# Mutating a nanobody against a SLAP domain-containing protein

The target is a SLAP domain-containing protein from Bacillaceae: MTLLFEEKWDRTIAPRDRQMFQTIYEQNPIEKGRLKFVPVRAAFNHQGCVLASVCILNGTEDWLLQDRLLYYKEKDDVVAKERFTHDLIIPSMTAVPWTFIYHPNSFIQPPSLHNWDISL

Our starting nanobody, numbered sequentially, is: EVQLVESGGGLVQPGGSLRLSCAASGRTFSIYAMAWFRQAPGQEREFVAGISWSGDSTLYADSVRGRFTNSRDNSKNTLYLQMNSLRAEDTAVYYCAATDFNFFSWEHLYLLIIYWGQGTLVTVSS

Predicted structure:
Amino acid sequence: MTLLFEEKWDRTIAPRDRQMFQTIYEQNPIEKGRLKFVPVRAAFNHQGCVLASVCILNGTEDWLLQDRLLYYKEKDDVVAKERFTHDLIIPSMTAVPWTFIYHPNSFIQPPSLHNWDISL
Amino acid sequence: EVQLVESGGGLVQPGGSLRLSCAASGRTFSIYAMAWFRQAPGQEREFVAGISWSGDSTLYADSVRGRFTNSRDNSKNTLYLQMNSLRAEDTAVYYCAATDFNFFSWEHLYLLIIYWGQGTLVTVSS
Repeated sequence: MTLLFEEKWDRTIAPRDRQMFQTIYEQNPIEKGRLKFVPVRAAFNHQGCVLASVCILNGTEDWLLQDRLLYYKEKDDVVAKERFTHDLIIPSMTAVPWTFIYHPNSFIQPPSLHNWDISL
Repeated sequence: EVQLVESGGGLVQPGGSLRLSCAASGRTFSIYAMAWFRQAPGQEREFVAGISWSGDSTLYADSVRGRFTNSRDNSKNTLYLQMNSLRAEDTAVYYCAATDFNFFSWEHLYLLIIYWGQGTLVTVSS
């Protein structure tokens, strides 16, 4: 079970944020057979996109983040959905931090940024 | 909340130099990746230079590499752009920009920006 920073993240992440992800990783055991997206933070950018940072916990086999439809939800409501390709392989039993960007044209309803998660 | 205020713009002759400053107020400046963008009339806003939270990692647009230097002083909450060997095509409004998001792809930095300054005009003309 490992916390892995993607190459560009590893070169640029501030120590405070690195420690924050280490804490999230320690508090969220990776469960065999489960792929989970632990919410970390969200914000609107200047164009009204939702920036959503998660820690991806992969308890399945190696998981390729390519052509994946991912749902941004608030409580139980689907608020946005978008298809992502990031040329990223997340090894089995590995946690990887990531930021997903949802463009306004993917919004089914206005995001509030409260009680949100991301799922398949 | 963060406010960014640029200064140092003005009129300069080709081959001249200017130093832009961006003063940040609000939250602790040292956690942000910072960047300069510029926008000429009728053009989209384009990336000029980026700098990591510590100042140790920088990236420049090809058009300014070797002429511009991006730096930061975290003790003064200030970002700087030293512009040397200025050309007419450098004429633009220059914007200071910031993000505290950690998916740090320089190619996508524009989408990660959550704070923008109001801009400062640089005119390079004879």

Every structure and binding effect here is computed, not measured.

## W53R

We begin in the binder's CDR2 with W53R, replacing a tryptophan that rests against the target's Ala14 and Pro15. The mutant ranks worse, so the starting sequence remains our working design. Arginine keeps the Ala14 contact and hydrogen-bonds to the target's Thr12 backbone, which perhaps does not repay losing the ring against Pro15.

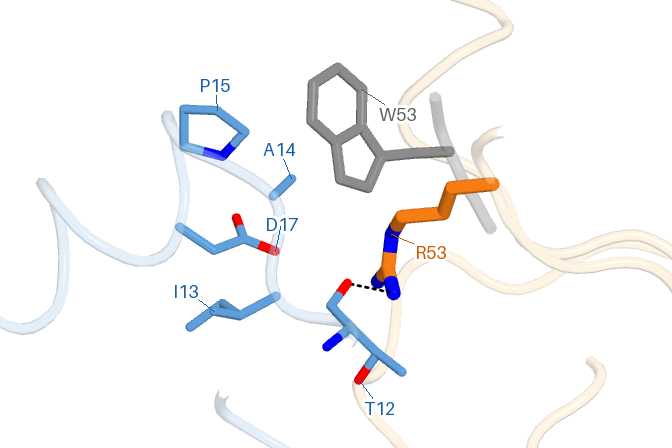
W53R, with the old side chain gray, the new one orange, and target residues including Thr12, Ala14 and Pro15 blue. Each close-up shows one of several predicted models, with close polar atoms joined by dashes; the text goes by what most predictions agree on, which may be fewer bonds.

## A33T

Next, A33T changes a CDR1 residue with no lasting target contact. It is predicted to be helpful, and we keep it. Threonine makes no steady contact either, though the binder's Trp53 and Asn102 gain hydrogen bonds to the target's Ile13 and Thr99, respectively. The effect may be indirect, through loop shape.

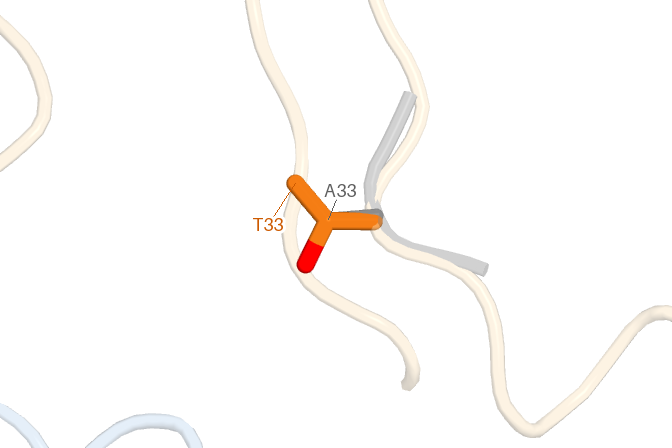
A33T, with no target residue near enough to draw.

## L111D/L112A/I113S

Now consider L111D/L112A/I113S in CDR3. Both leucines touch the target's Ile101, with Leu112 also reaching its Leu51, while Ile113 grazes its Asn45 and His46.

This mutant ranks better and becomes the working design. Asp111 retains a backbone hydrogen bond to the target's Asn45 and adds a bond to its His103. Ala112 makes little contact, Ser113 bonds through its backbone to the target's His46, and the binder's Phe103 gains packing. Polar residues may suit this histidine-bearing patch, but we cannot credit any one mutation.

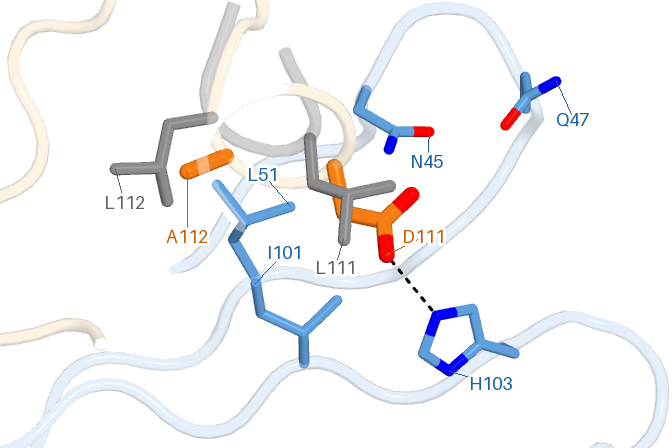
L111D and L112A beside target residues Asn45, Leu51, Ile101 and His103.

## F29T/S30F/D100E/F101D

F29T/S30F/D100E/F101D spans two loops. Phe29 and, faintly, Ser30 touch the target's Arg16, and Asp100 forms a salt bridge with its Arg41. Phe101 lies across the target's strands at Arg41, Ala42, Ala43, Leu51, Ser53 and Thr99.

The result is a large predicted loss, with no reliable binding pose. Putting a charge where the Phe101 ring sat is one plausible cause.

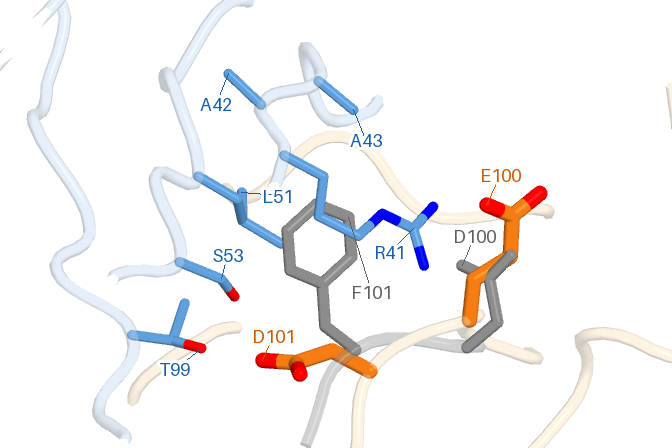
F101D and D100E, laid onto the earlier design's pose, near target residues Arg41, Ala43 and Leu51.

## F104R/S105H/I114G

What about F104R/S105H/I114G? Phe104 packs against the target's Trp9, Ser105 brushes its His86 and Trp98, and Ile114 sits on its Asn45 and Leu51.

The mutant ranks far worse. Arg104 finds a salt bridge with the target's Glu6, but His105 contributes little, Gly114 loses contact, and the binder's Phe103 leaves the target's Phe5, Trp9 and Ile13. A new charge pair apparently cannot replace so much nonpolar packing.

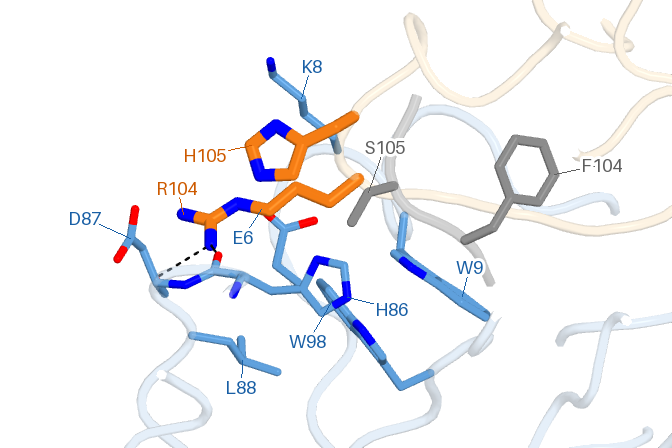
F104R and S105H, with the old binder laid onto the new pose, near target residues Glu6, Trp9, His86 and Trp98.

## F29Y/T33S/F103L

We turn to F29Y/T33S/F103L. Phe29 meets the target's Arg16, and Thr33 skims its Trp9. Phe103 nestles among the target's Phe5, Trp9, Ile13, Phe21, Pro97 and Trp98, pairing backbones with Thr99.

This combination is computed to be strongly unfavorable. Neither Tyr29 nor Ser33 holds a contact, and Leu103 only grazes Trp9 and Thr99. Leucine probably fills this aromatic pocket poorly, though the other mutations may contribute.

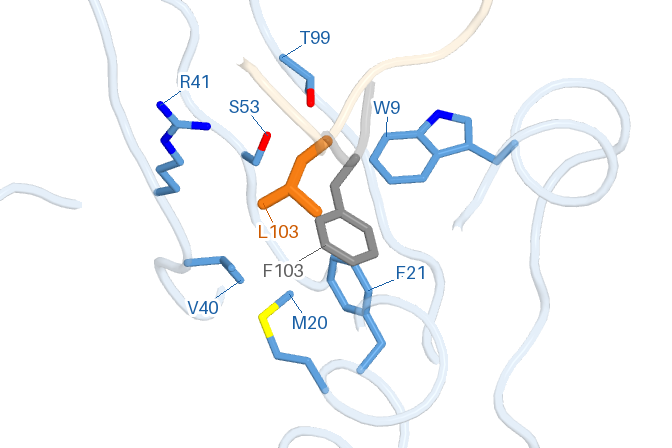
F103L, with the old binder laid onto the new pose, near target residues Trp9, Phe21 and Thr99.

## F101L

F101L alone replaces the ring lying across the target's strands around Ala43 and Leu51. The mutant is predicted to bind far worse and cannot be placed with confidence. Since leucine is also hydrophobic, the site seems to need phenylalanine's size or flat face.

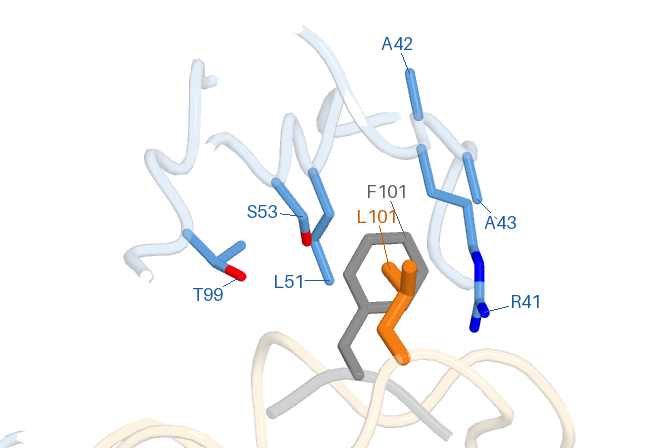
F101L among target residues Arg41, Ala42, Ala43, Leu51, Ser53 and Thr99.

## S113Y

S113Y enlarges a residue whose backbone bonds to the target's His46. It is predicted to be very harmful. That bond disappears, along with the binder's Asp100 salt bridge and some Phe103 packing. Tyrosine itself hardly touches the target, so its bulk may disturb the shape of CDR3.

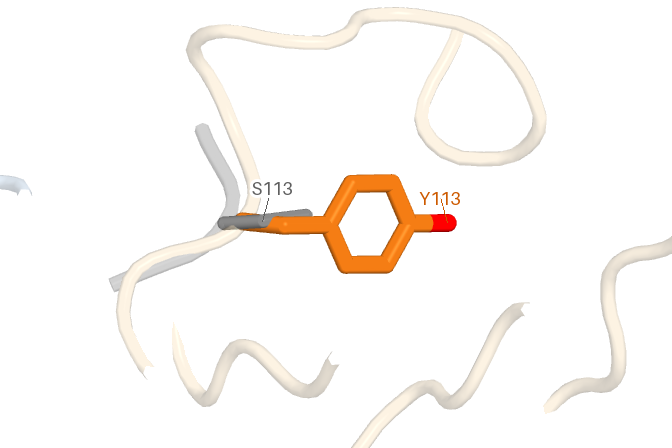
S113Y, with no target residue within drawing range.

## F29Y/Y32E/Y110T

F29Y/Y32E/Y110T alters three aromatic residues. Phe29 leans on the target's Arg16, Tyr32 lies against its Ala14 and Asp17, and Tyr110 hydrogen-bonds to its His46 and Gln47.

We see a large predicted loss and no trustworthy pose. Repulsion between Glu32 and the target's Asp17 is a possible reason, as is the shorter reach of Thr110.

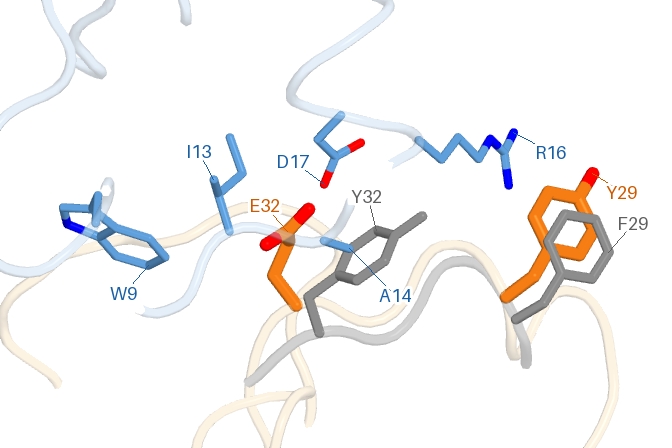
Y32E and F29Y, laid onto the earlier design's pose, near target residues Ala14, Arg16 and Asp17.

## W53R/N102F/F103Q

Next comes W53R/N102F/F103Q. Trp53 contacts the target from Thr12 to Pro15, Asn102 hydrogen-bonds to its Asp17, and Phe103 occupies the aromatic pocket.

The mutant ranks far worse, although contacts are plentiful. Arg53 forms a salt bridge with Asp17, Phe102 reaches the target's Phe21, and Gln103 bonds to the target backbone. These contacts do not readily explain the result, though burying a polar amide at 103 may be costly.

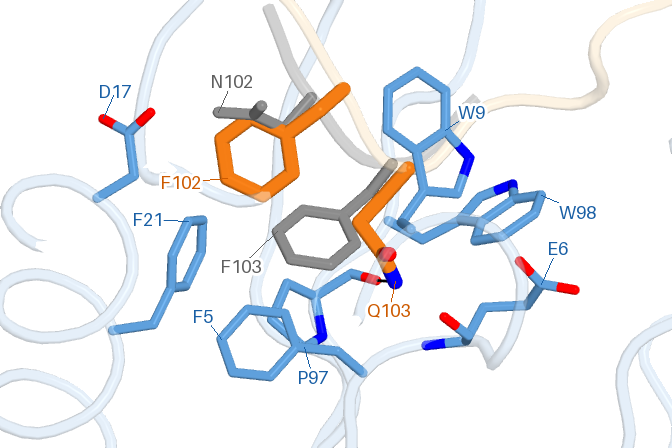
F103Q and N102F among target residues Phe5, Trp9, Asp17, Phe21 and Trp98.

## F103I

F103I changes only the ring in the pocket around the target's Trp9. It is computed to be highly unfavorable. Isoleucine keeps just a glancing contact with Trp9, and the binder's neighboring Phe104 lets go of that residue. As with leucine, a branched side chain seems a poor substitute for the ring.

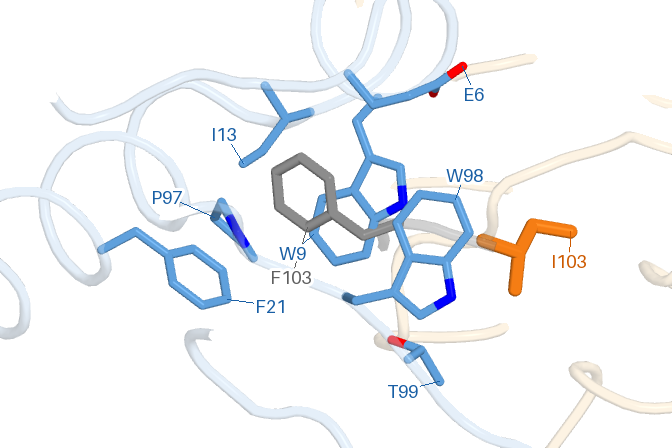
F103I near target residues Trp9, Ile13, Phe21 and Trp98.

## Y32E/F101V/Y110D/A112V

Now take Y32E/F101V/Y110D/A112V. Tyr32 touches the target's Ala14 and Asp17, Phe101 covers its strands, Tyr110 holds its His46 and Gln47, and Ala112 just reaches its Leu51 and Ile101.

Predicted binding is far worse, and no dependable pose emerges. Given F101L, losing that ring could be enough, though the added charges may also hurt.

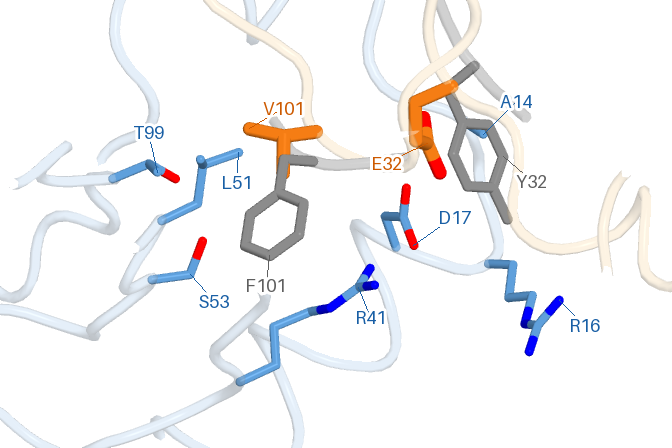
F101V and Y32E, laid onto the earlier design's pose, near target residues Asp17, Arg41 and Leu51.

## N102F

Here N102F comes alone. Asn102 touches the target's Trp9 and Ile13 and bonds to its Asp17 and Thr99. The mutation is a predicted gain and joins the working design.

Phenylalanine gives up the Asp17 hydrogen bond, keeps the backbone bond to Thr99, and extends to the target's Met20 and Phe21. The added nonpolar burial probably outweighs the lost bond. This also suggests that its partners caused the loss in W53R/N102F/F103Q.

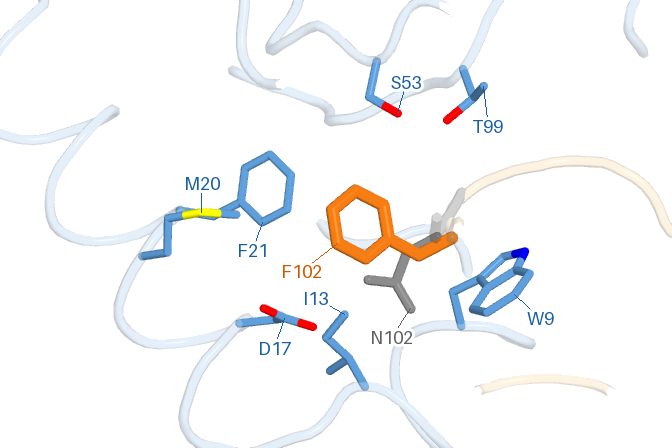
N102F among target residues Trp9, Ile13, Asp17, Met20 and Phe21.

## F102W/S105Y/D111L

With F102W/S105Y/D111L, we replace the ring against the target's Met20 and Phe21, a serine skimming its Trp98, and the aspartate bonded to its His103.

The mutant ranks far worse. Trp102 and Tyr105 reach additional target residues, but Leu111 lacks the His103 bond, and the binder's Tyr32 loses its packing. The larger rings may displace their neighbors, though we cannot separate that from the change at 111.

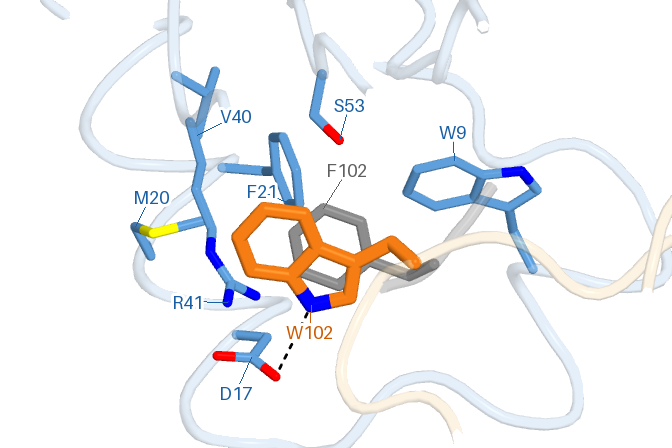
F102W among target residues Trp9, Asp17, Met20, Phe21 and Arg41.

## F29S/S52N/W53R/I114L

F29S/S52N/W53R/I114L involves all three CDRs. Phe29 rests on the target's Arg16, Ser52 brushes its Thr12, and Ile114 meets its Asn45 and Leu51. Trp53 now has no stable contact.

The mutant is predicted to bind better, and we adopt it. Ser29 loses contact, Leu114 keeps the same partners, and Asn52 and Arg53 both settle against Thr12, with arginine bonding to its backbone. W53R may cost less now that tryptophan has no packing to lose, but no single mutation can take the credit.

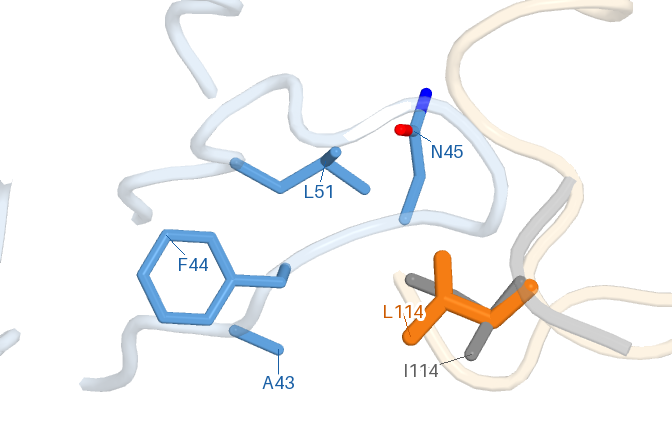
I114L beside target residues Ala43, Phe44, Asn45 and Leu51.

## F29S/A33T/S52N/W53R/N102F/L111D/L112A/I113S/I114L

These mutations together give our best design, which ranks far better than the start: EVQLVESGGGLVQPGGSLRLSCAASGRTSSIYTMAWFRQAPGQEREFVAGINRSGDSTLYADSVRGRFTNSRDNSKNTLYLQMNSLRAEDTAVYYCAATDFFFFSWEHLYDASLYWGQGTLVTVSS

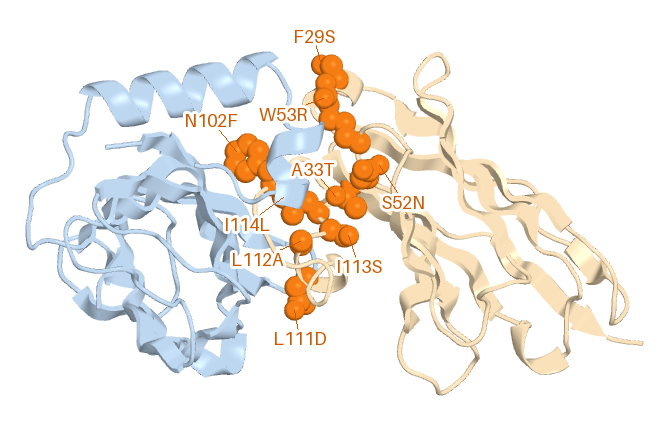
The final complex, with the target pale blue, the binder pale orange, and mutated side chains as orange spheres.

So what does this target want? The predictions favor three consecutive phenylalanines in CDR3: Phe101 on the target's strands, Phe102 against its Met20 and Phe21, and Phe103 in its aromatic pocket, with the latter two bonding through their backbones to its Thr99.

Around that core, mostly on evidence from combined mutations, they favor a binder with aromatic residues at 32, 104 and 110, threonine at 33, aspartate at 111, a small residue at 113 and an aliphatic one at 114. They disfavor aliphatic or polar replacements at 101 and 103, tyrosine at 113, and probably a negative charge at 32 or tryptophan at 102.